Researcher: The target is an acetyltransferase from Streptomyces, possibly a single domain of it. The site is a stretch of beta strands and flanking loops, and the binder is a 76-residue minibinder.

Target sequence: MTTAATETVIRTKTGEIVTITRADVAVAALDTPDYTAHGRNDFWVMADIGGRLIPVVTLMRAVLGDRDPHNTNDAEVKFRELGFRIFMTRLYDENGRPVTLPNDRTRGAKP

Starting binder: SPGLRVIVITESPLSDDEWAAIARAGRALLPELEALPDPDDRIRTREMRLPSGLYRVTFRLDDARKVIYAFVRRLN

Folding the sequences together gives this model.
Amino acid sequence: MTTAATETVIRTKTGEIVTITRADVAVAALDTPDYTAHGRNDFWVMADIGGRLIPVVTLMRAVLGDRDPHNTNDAEVKFRELGFRIFMTRLYDENGRPVTLPNDRTRGAKP
Amino acid sequence: SPGLRVIVITESPLSDDEWAAIARAGRALLPELEALPDPDDRIRTREMRLPSGLYRVTFRLDDARKVIYAFVRRLN
Repeated sequence: MTTAATETVIRTKTGEIVTITRADVAVAALDTPDYTAHGRNDFWVMADIGGRLIPVVTLMRAVLGDRDPHNTNDAEVKFRELGFRIFMTRLYDENGRPVTLPNDRTRGAKP
Repeated sequence: SPGLRVIVITESPLSDDEWAAIARAGRALLPELEALPDPDDRIRTREMRLPSGLYRVTFRLDDARKVIYAFVRRLN
């Protein structure tokens, strides 16, 4: 927090370099449902934006106008650089087992 | 309860056993949470001493989605 950057840059999947600020993130969060209200996109890594928990990949796509970051792991890193708190989640099914997504190709894979 | 899930949410690093212990505590609270009269305010808080530290865990039942959310805060 005390060492947070005022802005950072992120590379998109198409190679574009985009500058983002904390304000850009706050604006994007207004149109992005939080995790506790979201029934279909259970992601493991969340950013706290004004008290709302929002999946970092979903939020970054909203910031980038639905473009994808080059590496989905960058979303968490860049939001930390901007000073946002990051939360991890784990989903446990009806049998008490942790849920592993069928396509677990990144550290931010769905729970 | 069929279909009931537990979602544990934390900033703090936890071991696999600690994650699981919190999830079990949440599931164990289901009868107490279901007994609360206001479906929009089915919340209980517990202090949990785990190997890595002392935690305050707030459990919220969302009956419509069949989920208990466990929000974890480290106290020490």

Modeller: All structures and binding effects here are computed, not measured. The binder's first strand pairs with a target strand, its Val6, Val8 and Thr10 making backbone hydrogen bonds to the target's Tyr92, Arg90 and Met88. Each step edits the incumbent, the best design so far, and is compared with it.

Researcher: Trp19, in the binder's first helix, lies against the target's Met88, Thr89 and Arg90. With Trp19Arg, would the binder hold on more firmly?

Modeller: No, far less firmly, by prediction. The arginine reaches target Tyr92 but sits close to target Arg90. Trading a broad aromatic surface for a repelling charge is the likely cost.

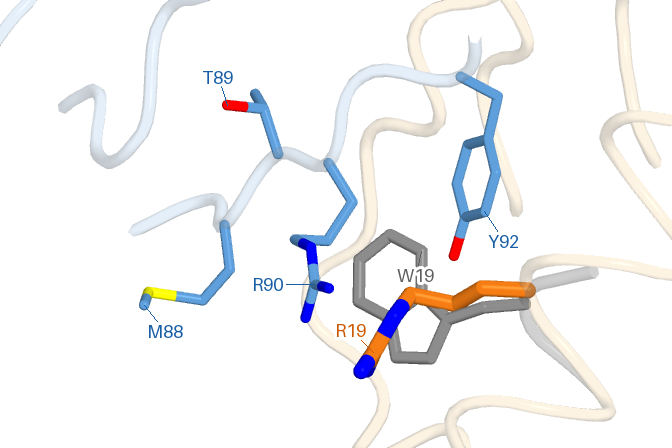
Trp19Arg, with the old side chain gray, the new one orange, and target Met88, Thr89, Arg90 and Tyr92 blue. Here and below, any dashes link polar atoms that lie close in one sampled model; only those that persist from model to model count as bonds in the text.

Researcher: Binder Ile9, on the first strand, touches target Leu53, Phe87 and Thr89, while Arg65, in a binder loop, meets target Ala37. Is Ile9Trp/Arg65Leu predicted to bind more strongly?

Modeller: No, it appears to bind much more weakly. The tryptophan keeps the same neighbours, but the leucine has no steady partner, and binder Ile7 leaves target Tyr35. Either crowding on the strand or the lost loop contact could be responsible.

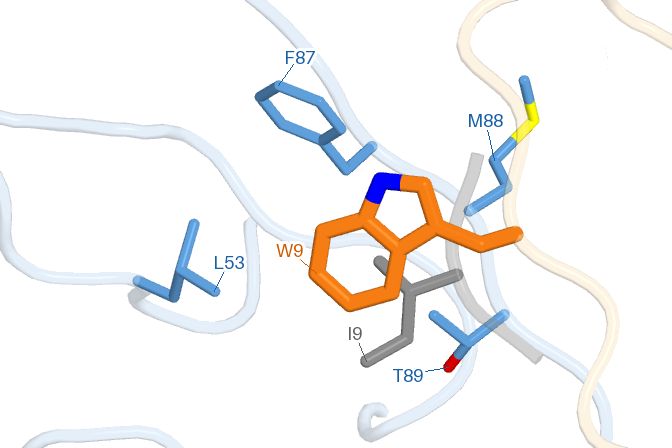
Ile9Trp beside target Leu53, Phe87, Met88 and Thr89.

Researcher: The binder's loop residue Leu4 grazes target Asp93 and Glu94. Its Tyr69, on the fourth strand, rests on target Thr36 and hydrogen-bonds to that backbone. Does Leu4Asn/Tyr69Gln gain or lose affinity?

Modeller: Neither; predicted affinity is about unchanged, and the incumbent stays. The asparagine remains peripheral, and the glutamine hydrogen-bonds to target Tyr35, perhaps replacing one polar link with an equivalent one.

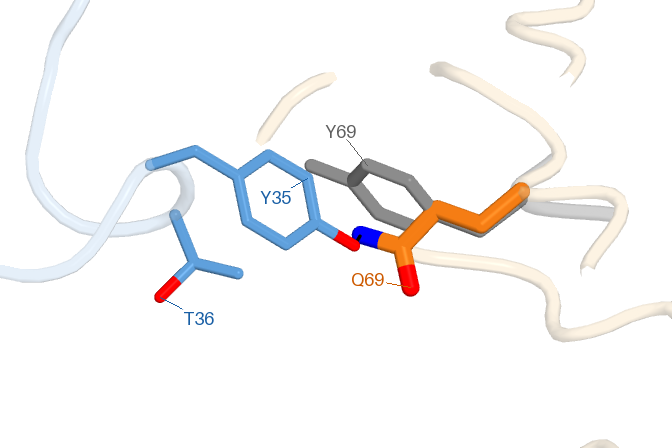
Tyr69Gln with target Tyr35 and Thr36.

Researcher: Binder Val8 pairs with the backbone of target Arg90 and nestles against target Tyr92. Suppose Val8Glu were present. Would this be a poorer binder?

Modeller: Yes, a far poorer one in the model. Both contacts survive, but neighbouring ones rearrange, and binder Trp19 loses target Met88. A charged group is probably costly where a small nonpolar one fits.

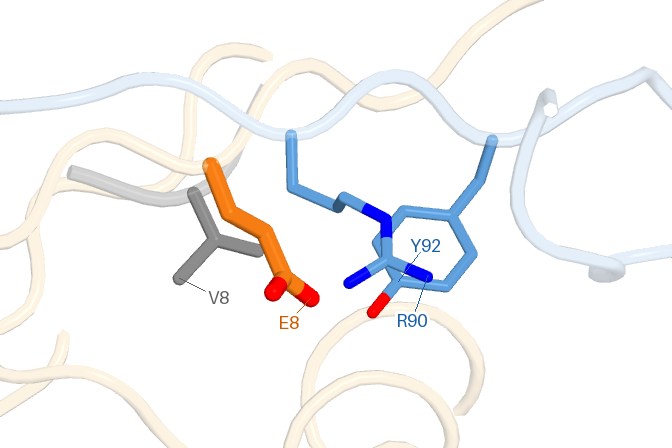
Val8Glu next to target Arg90 and Tyr92.

Researcher: Val8Asp puts a shorter acid in that spot beside target Tyr92. It and the incumbent bind about equally: true or false?

Modeller: False; it is predicted to bind far worse. No reliable bound arrangement emerges, so contacts cannot explain it. Aspartate is both charged and poorly suited to strands, which may undermine the pairing.

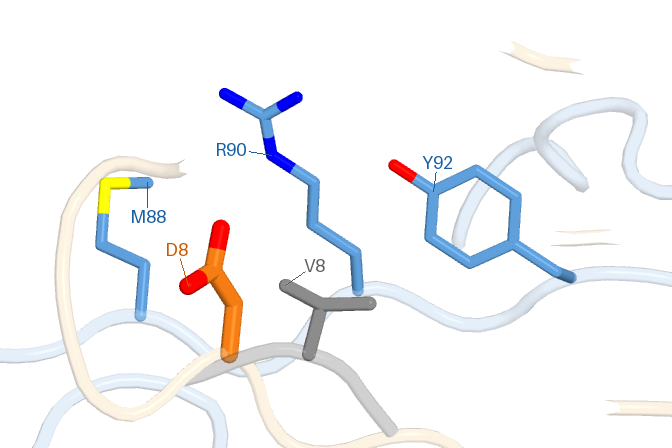
Val8Asp with target Met88, Arg90 and Tyr92.

Researcher: Val8Tyr/Arg27Tyr changes the same valine along with binder Arg27, which reaches from the first helix to bond with target Asp93's backbone and touch target Glu94. Would the grip be firmer?

Modeller: No, the expected grip is far weaker, and again the binder cannot be placed with confidence. The ring may be too large for position 8, though the two edits cannot be separated.

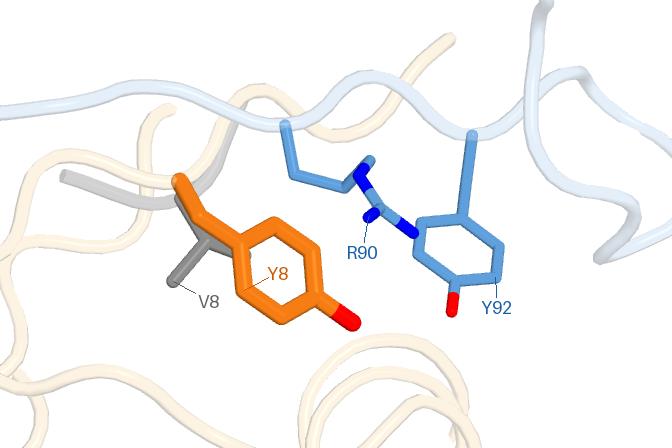
Val8Tyr alongside target Arg90 and Tyr92.

Researcher: On the binder's first strand, Ile7 contacts target Tyr35 and Leu91, and Thr10 pairs with target Met88. Is Ile7Ala/Thr10Ser predicted to bind more strongly?

Modeller: Yes, it appears to, and it becomes the incumbent. The serine keeps the backbone bond, while the alanine only skims target Tyr35, Ala37, Arg90 and Leu91. The contacts don't explain the gain; smaller side chains might let the strands settle together more easily.

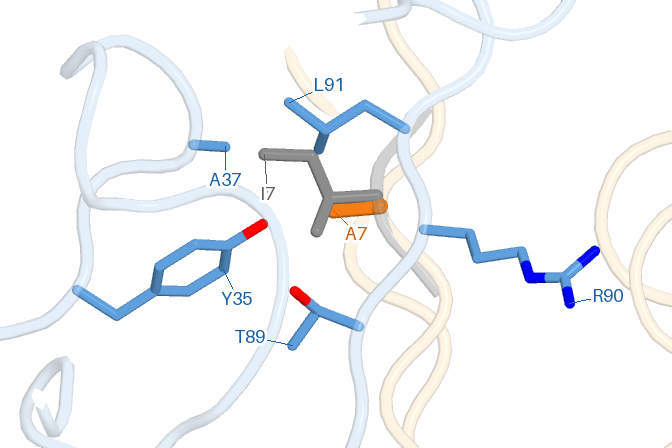
Ile7Ala among target Tyr35, Ala37, Thr89, Arg90 and Leu91.

Researcher: Glu11, in a binder loop, forms a salt bridge with target Arg85 and leans on target Phe87. Binder Arg27 bonds to target Asp93. Does Glu11Leu/Arg27Glu gain or lose affinity?

Modeller: It loses predicted affinity. The leucine retains only target Phe87, and the new glutamate hardly reaches the target loop around Glu94. Losing the salt bridge, losing the hydrogen bond and placing an acid near an acidic loop could all contribute.

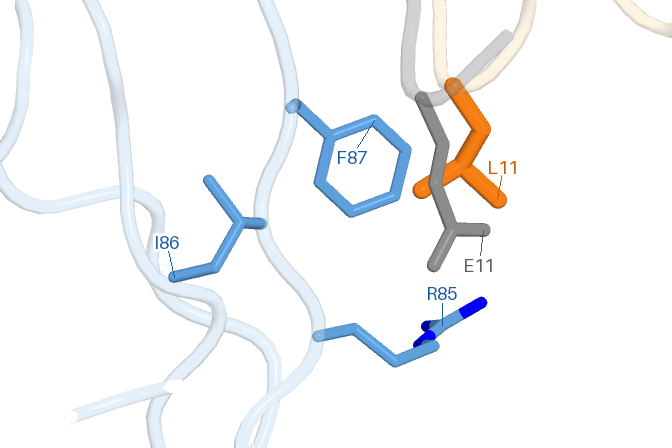
Glu11Leu facing target Arg85, Ile86 and Phe87.

Researcher: Suppose Arg27His alone replaced that arginine beside target Asp93 and Glu94. Would the binder be poorer?

Modeller: No, it is modelled as better, and the edit is carried forward. Histidine preserves both interactions. Binder Ala7 gains target Phe43, binder Ile9 gains target Met46, and binder Trp19 trades target Thr89 for Tyr92. A shorter, less flexible donor may make the same hydrogen bond at lower cost.

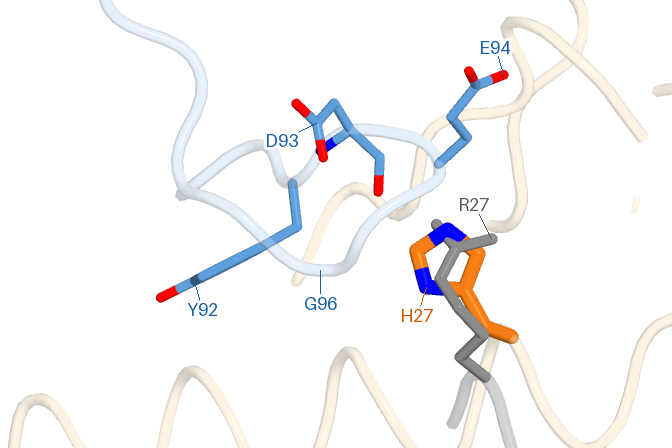
Arg27His near target Tyr92, Asp93, Glu94 and Gly96.

Researcher: Binder Arg5, on the first strand, now rests on target Tyr92, and binder Arg60, on the third, brushes target Tyr35 and Thr36. Arg5Pro/Arg60Glu and the incumbent bind about equally: true or false?

Modeller: True, as computed, so the incumbent stays. The proline makes only glancing contacts around target Tyr92, the glutamate grazes target Tyr35, and binder Leu4 loses a backbone bond to target Glu94. Neither arginine seems essential in this design.

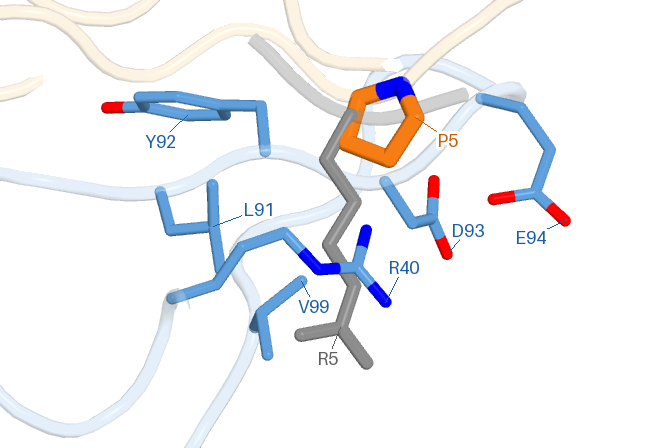
Arg5Pro with target Arg40, Leu91, Tyr92, Asp93 and Glu94.

Researcher: In the incumbent, Leu4 has that bond to target Glu94, and Tyr69 lies against target Tyr35. Would Leu4Thr/Tyr69Asp hold on more firmly?

Modeller: Yes, more firmly in the prediction, making it the new incumbent. The threonine gives up the backbone bond, but the aspartate both touches and hydrogen-bonds to target Tyr35, which binder Ile9 now reaches too. A compact acceptor plausibly suits that tyrosine, though either edit could carry the gain.

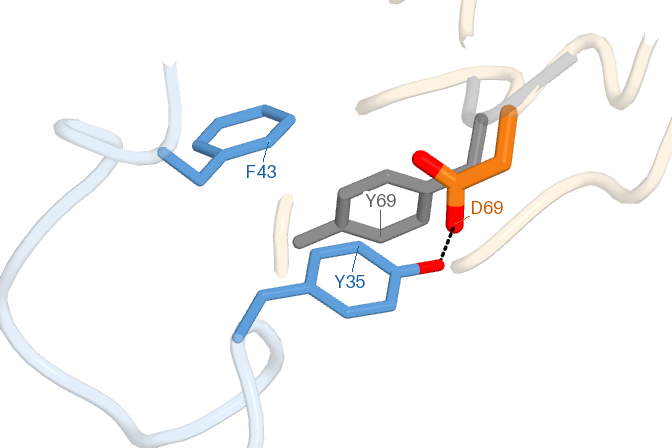
Tyr69Asp beside target Tyr35 and Phe43.

Researcher: Binder Val8 still pairs with target Arg90 and touches target Tyr92. Is Val8Trp predicted to bind more strongly?

Modeller: No, far more weakly. The backbone bond holds, but the side chain no longer meets target Tyr92. Binder Trp19 shifts from target Met88 to Tyr92, and binder Gly3 loses its bond to target Glu94. This suggests that size matters here as well as nonpolar character.

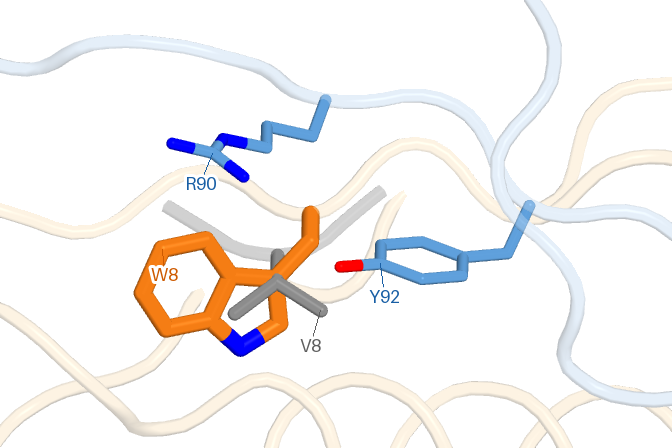
Val8Trp with target Arg90 and Tyr92.

Researcher: Binder Arg5 lies along target Leu91 and Tyr92, and binder Phe71, on the fourth strand, contacts target Tyr35 and Leu53. Does Arg5Tyr/Phe71Ile gain or lose affinity?

Modeller: It loses affinity in the model. The tyrosine adds target Arg40, Asp93 and Val99, but the isoleucine leaves target Leu53 and scarcely reaches Tyr35. A hydrogen bond from binder Arg60 to target Tyr35 also disappears, as does binder Gly3's bond. These losses may outweigh the added packing.

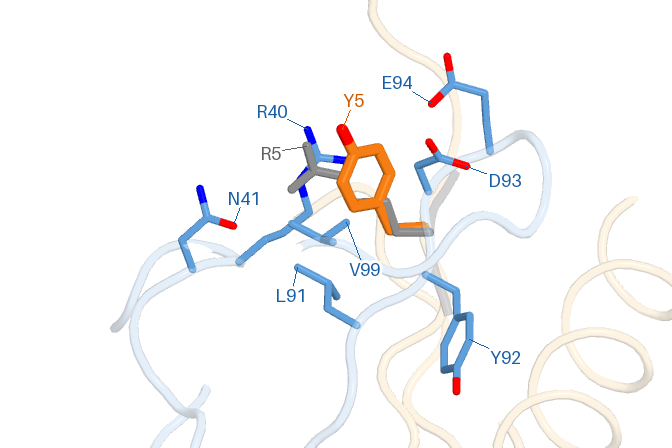
Arg5Tyr among target Arg40, Leu91, Tyr92, Asp93 and Val99.

Researcher: Suppose Pro2Asp/Phe71Trp were present, changing that same phenylalanine and a binder loop proline that just grazes target Glu94. Would the binder be poorer?

Modeller: Yes, it is predicted to be poorer. The aspartate stays marginal, and the tryptophan keeps target Tyr35 and Leu53, but binder Arg60 again loses its hydrogen bond. The larger ring might disturb that cluster, or the acid might be unwelcome near target Glu94.

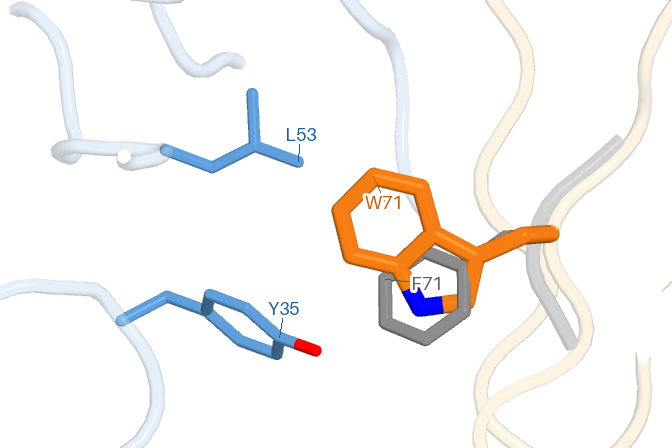
Phe71Trp against target Tyr35 and Leu53.

Researcher: Arg5Leu alone replaces the arginine lying on target Leu91 and Tyr92. It and the incumbent bind about equally: true or false?

Modeller: True, their computed binding is similar, and the edit is not kept. The leucine touches target Leu91 and Asp93, while binder His27 picks up target Tyr92. Positive charge seems dispensable at position 5.

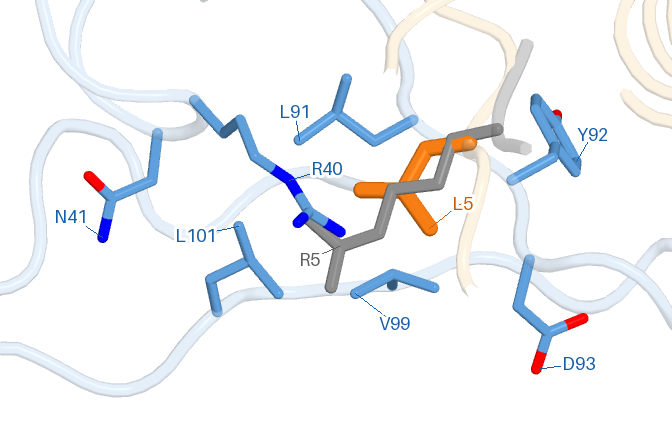
Arg5Leu near target Arg40, Leu91, Tyr92 and Asp93.

Researcher: Binder Asp69 touches and hydrogen-bonds to target Tyr35. With Asp69Phe, would the hold be firmer?

Modeller: No, the predicted hold is weaker. The ring meets target Ala37 instead, and binder Ile9 and Arg60 both lose target Tyr35. The aspartate probably helps organise this cluster. A hydrogen bond alone may not suffice, since the earlier glutamine variant makes one without gaining.

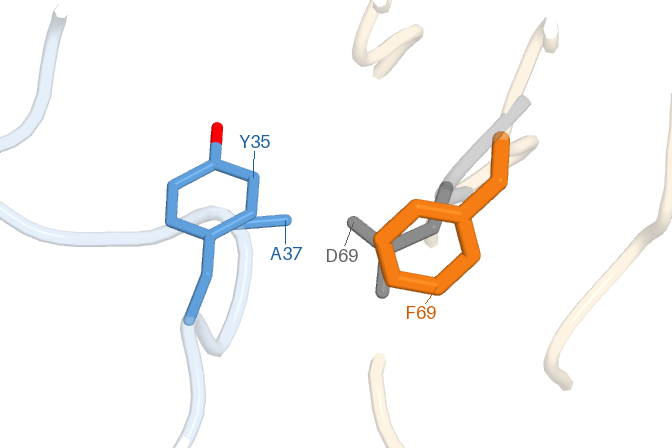
Asp69Phe with target Tyr35 and Ala37.

Researcher: Which design is best overall?

Modeller: The one carrying Leu4Thr/Ile7Ala/Thr10Ser/Arg27His/Tyr69Asp. It is predicted to bind far better than the start, with a confidently modelled interface.

Final binder: SPGTRVAVISESPLSDDEWAAIARAGHALLPELEALPDPDDRIRTREMRLPSGLYRVTFRLDDARKVIDAFVRRLN

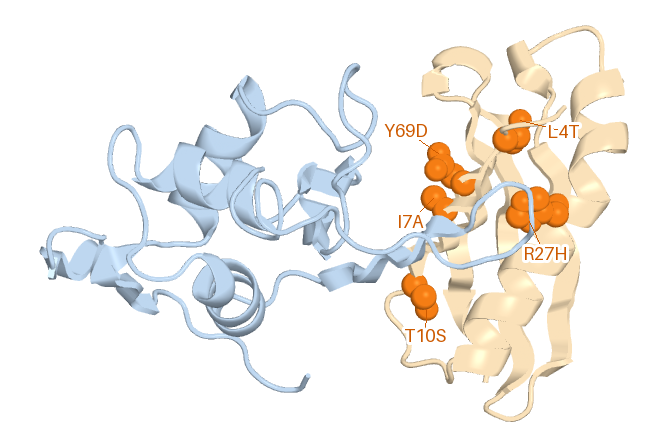
The final complex, with the target pale blue, the binder pale orange, and side chains that differ from the start as orange spheres.

Researcher: What does this target want from a binder?

Modeller: The predictions favor a strand whose positions 6, 8 and 10 pair with target Tyr92, Arg90 and Met88. Binder position 8 does best with compact, nonpolar valine; every variant with an acid or aromatic there fares far worse. Small residues at 7 and 10 are favored as a pair, with isoleucine kept at 9.

From the helix, they favor Trp19 over target Met88 and Arg90, avoiding arginine there, and His27 bonding to target Asp93's backbone. The best design also retains salt bridges from binder Glu11 and Asp16 to target Arg85 and Arg90, though neither is tested alone.

Around target Tyr35, the preferred binder cluster is Asp69, Arg60 and Phe71. Phenylalanine at 69 is disfavored, and shrinking or enlarging residue 71 looks risky, although that evidence comes from paired edits. Binder position 5 is more tolerant, and extra contacts there are no guarantee of better predicted binding.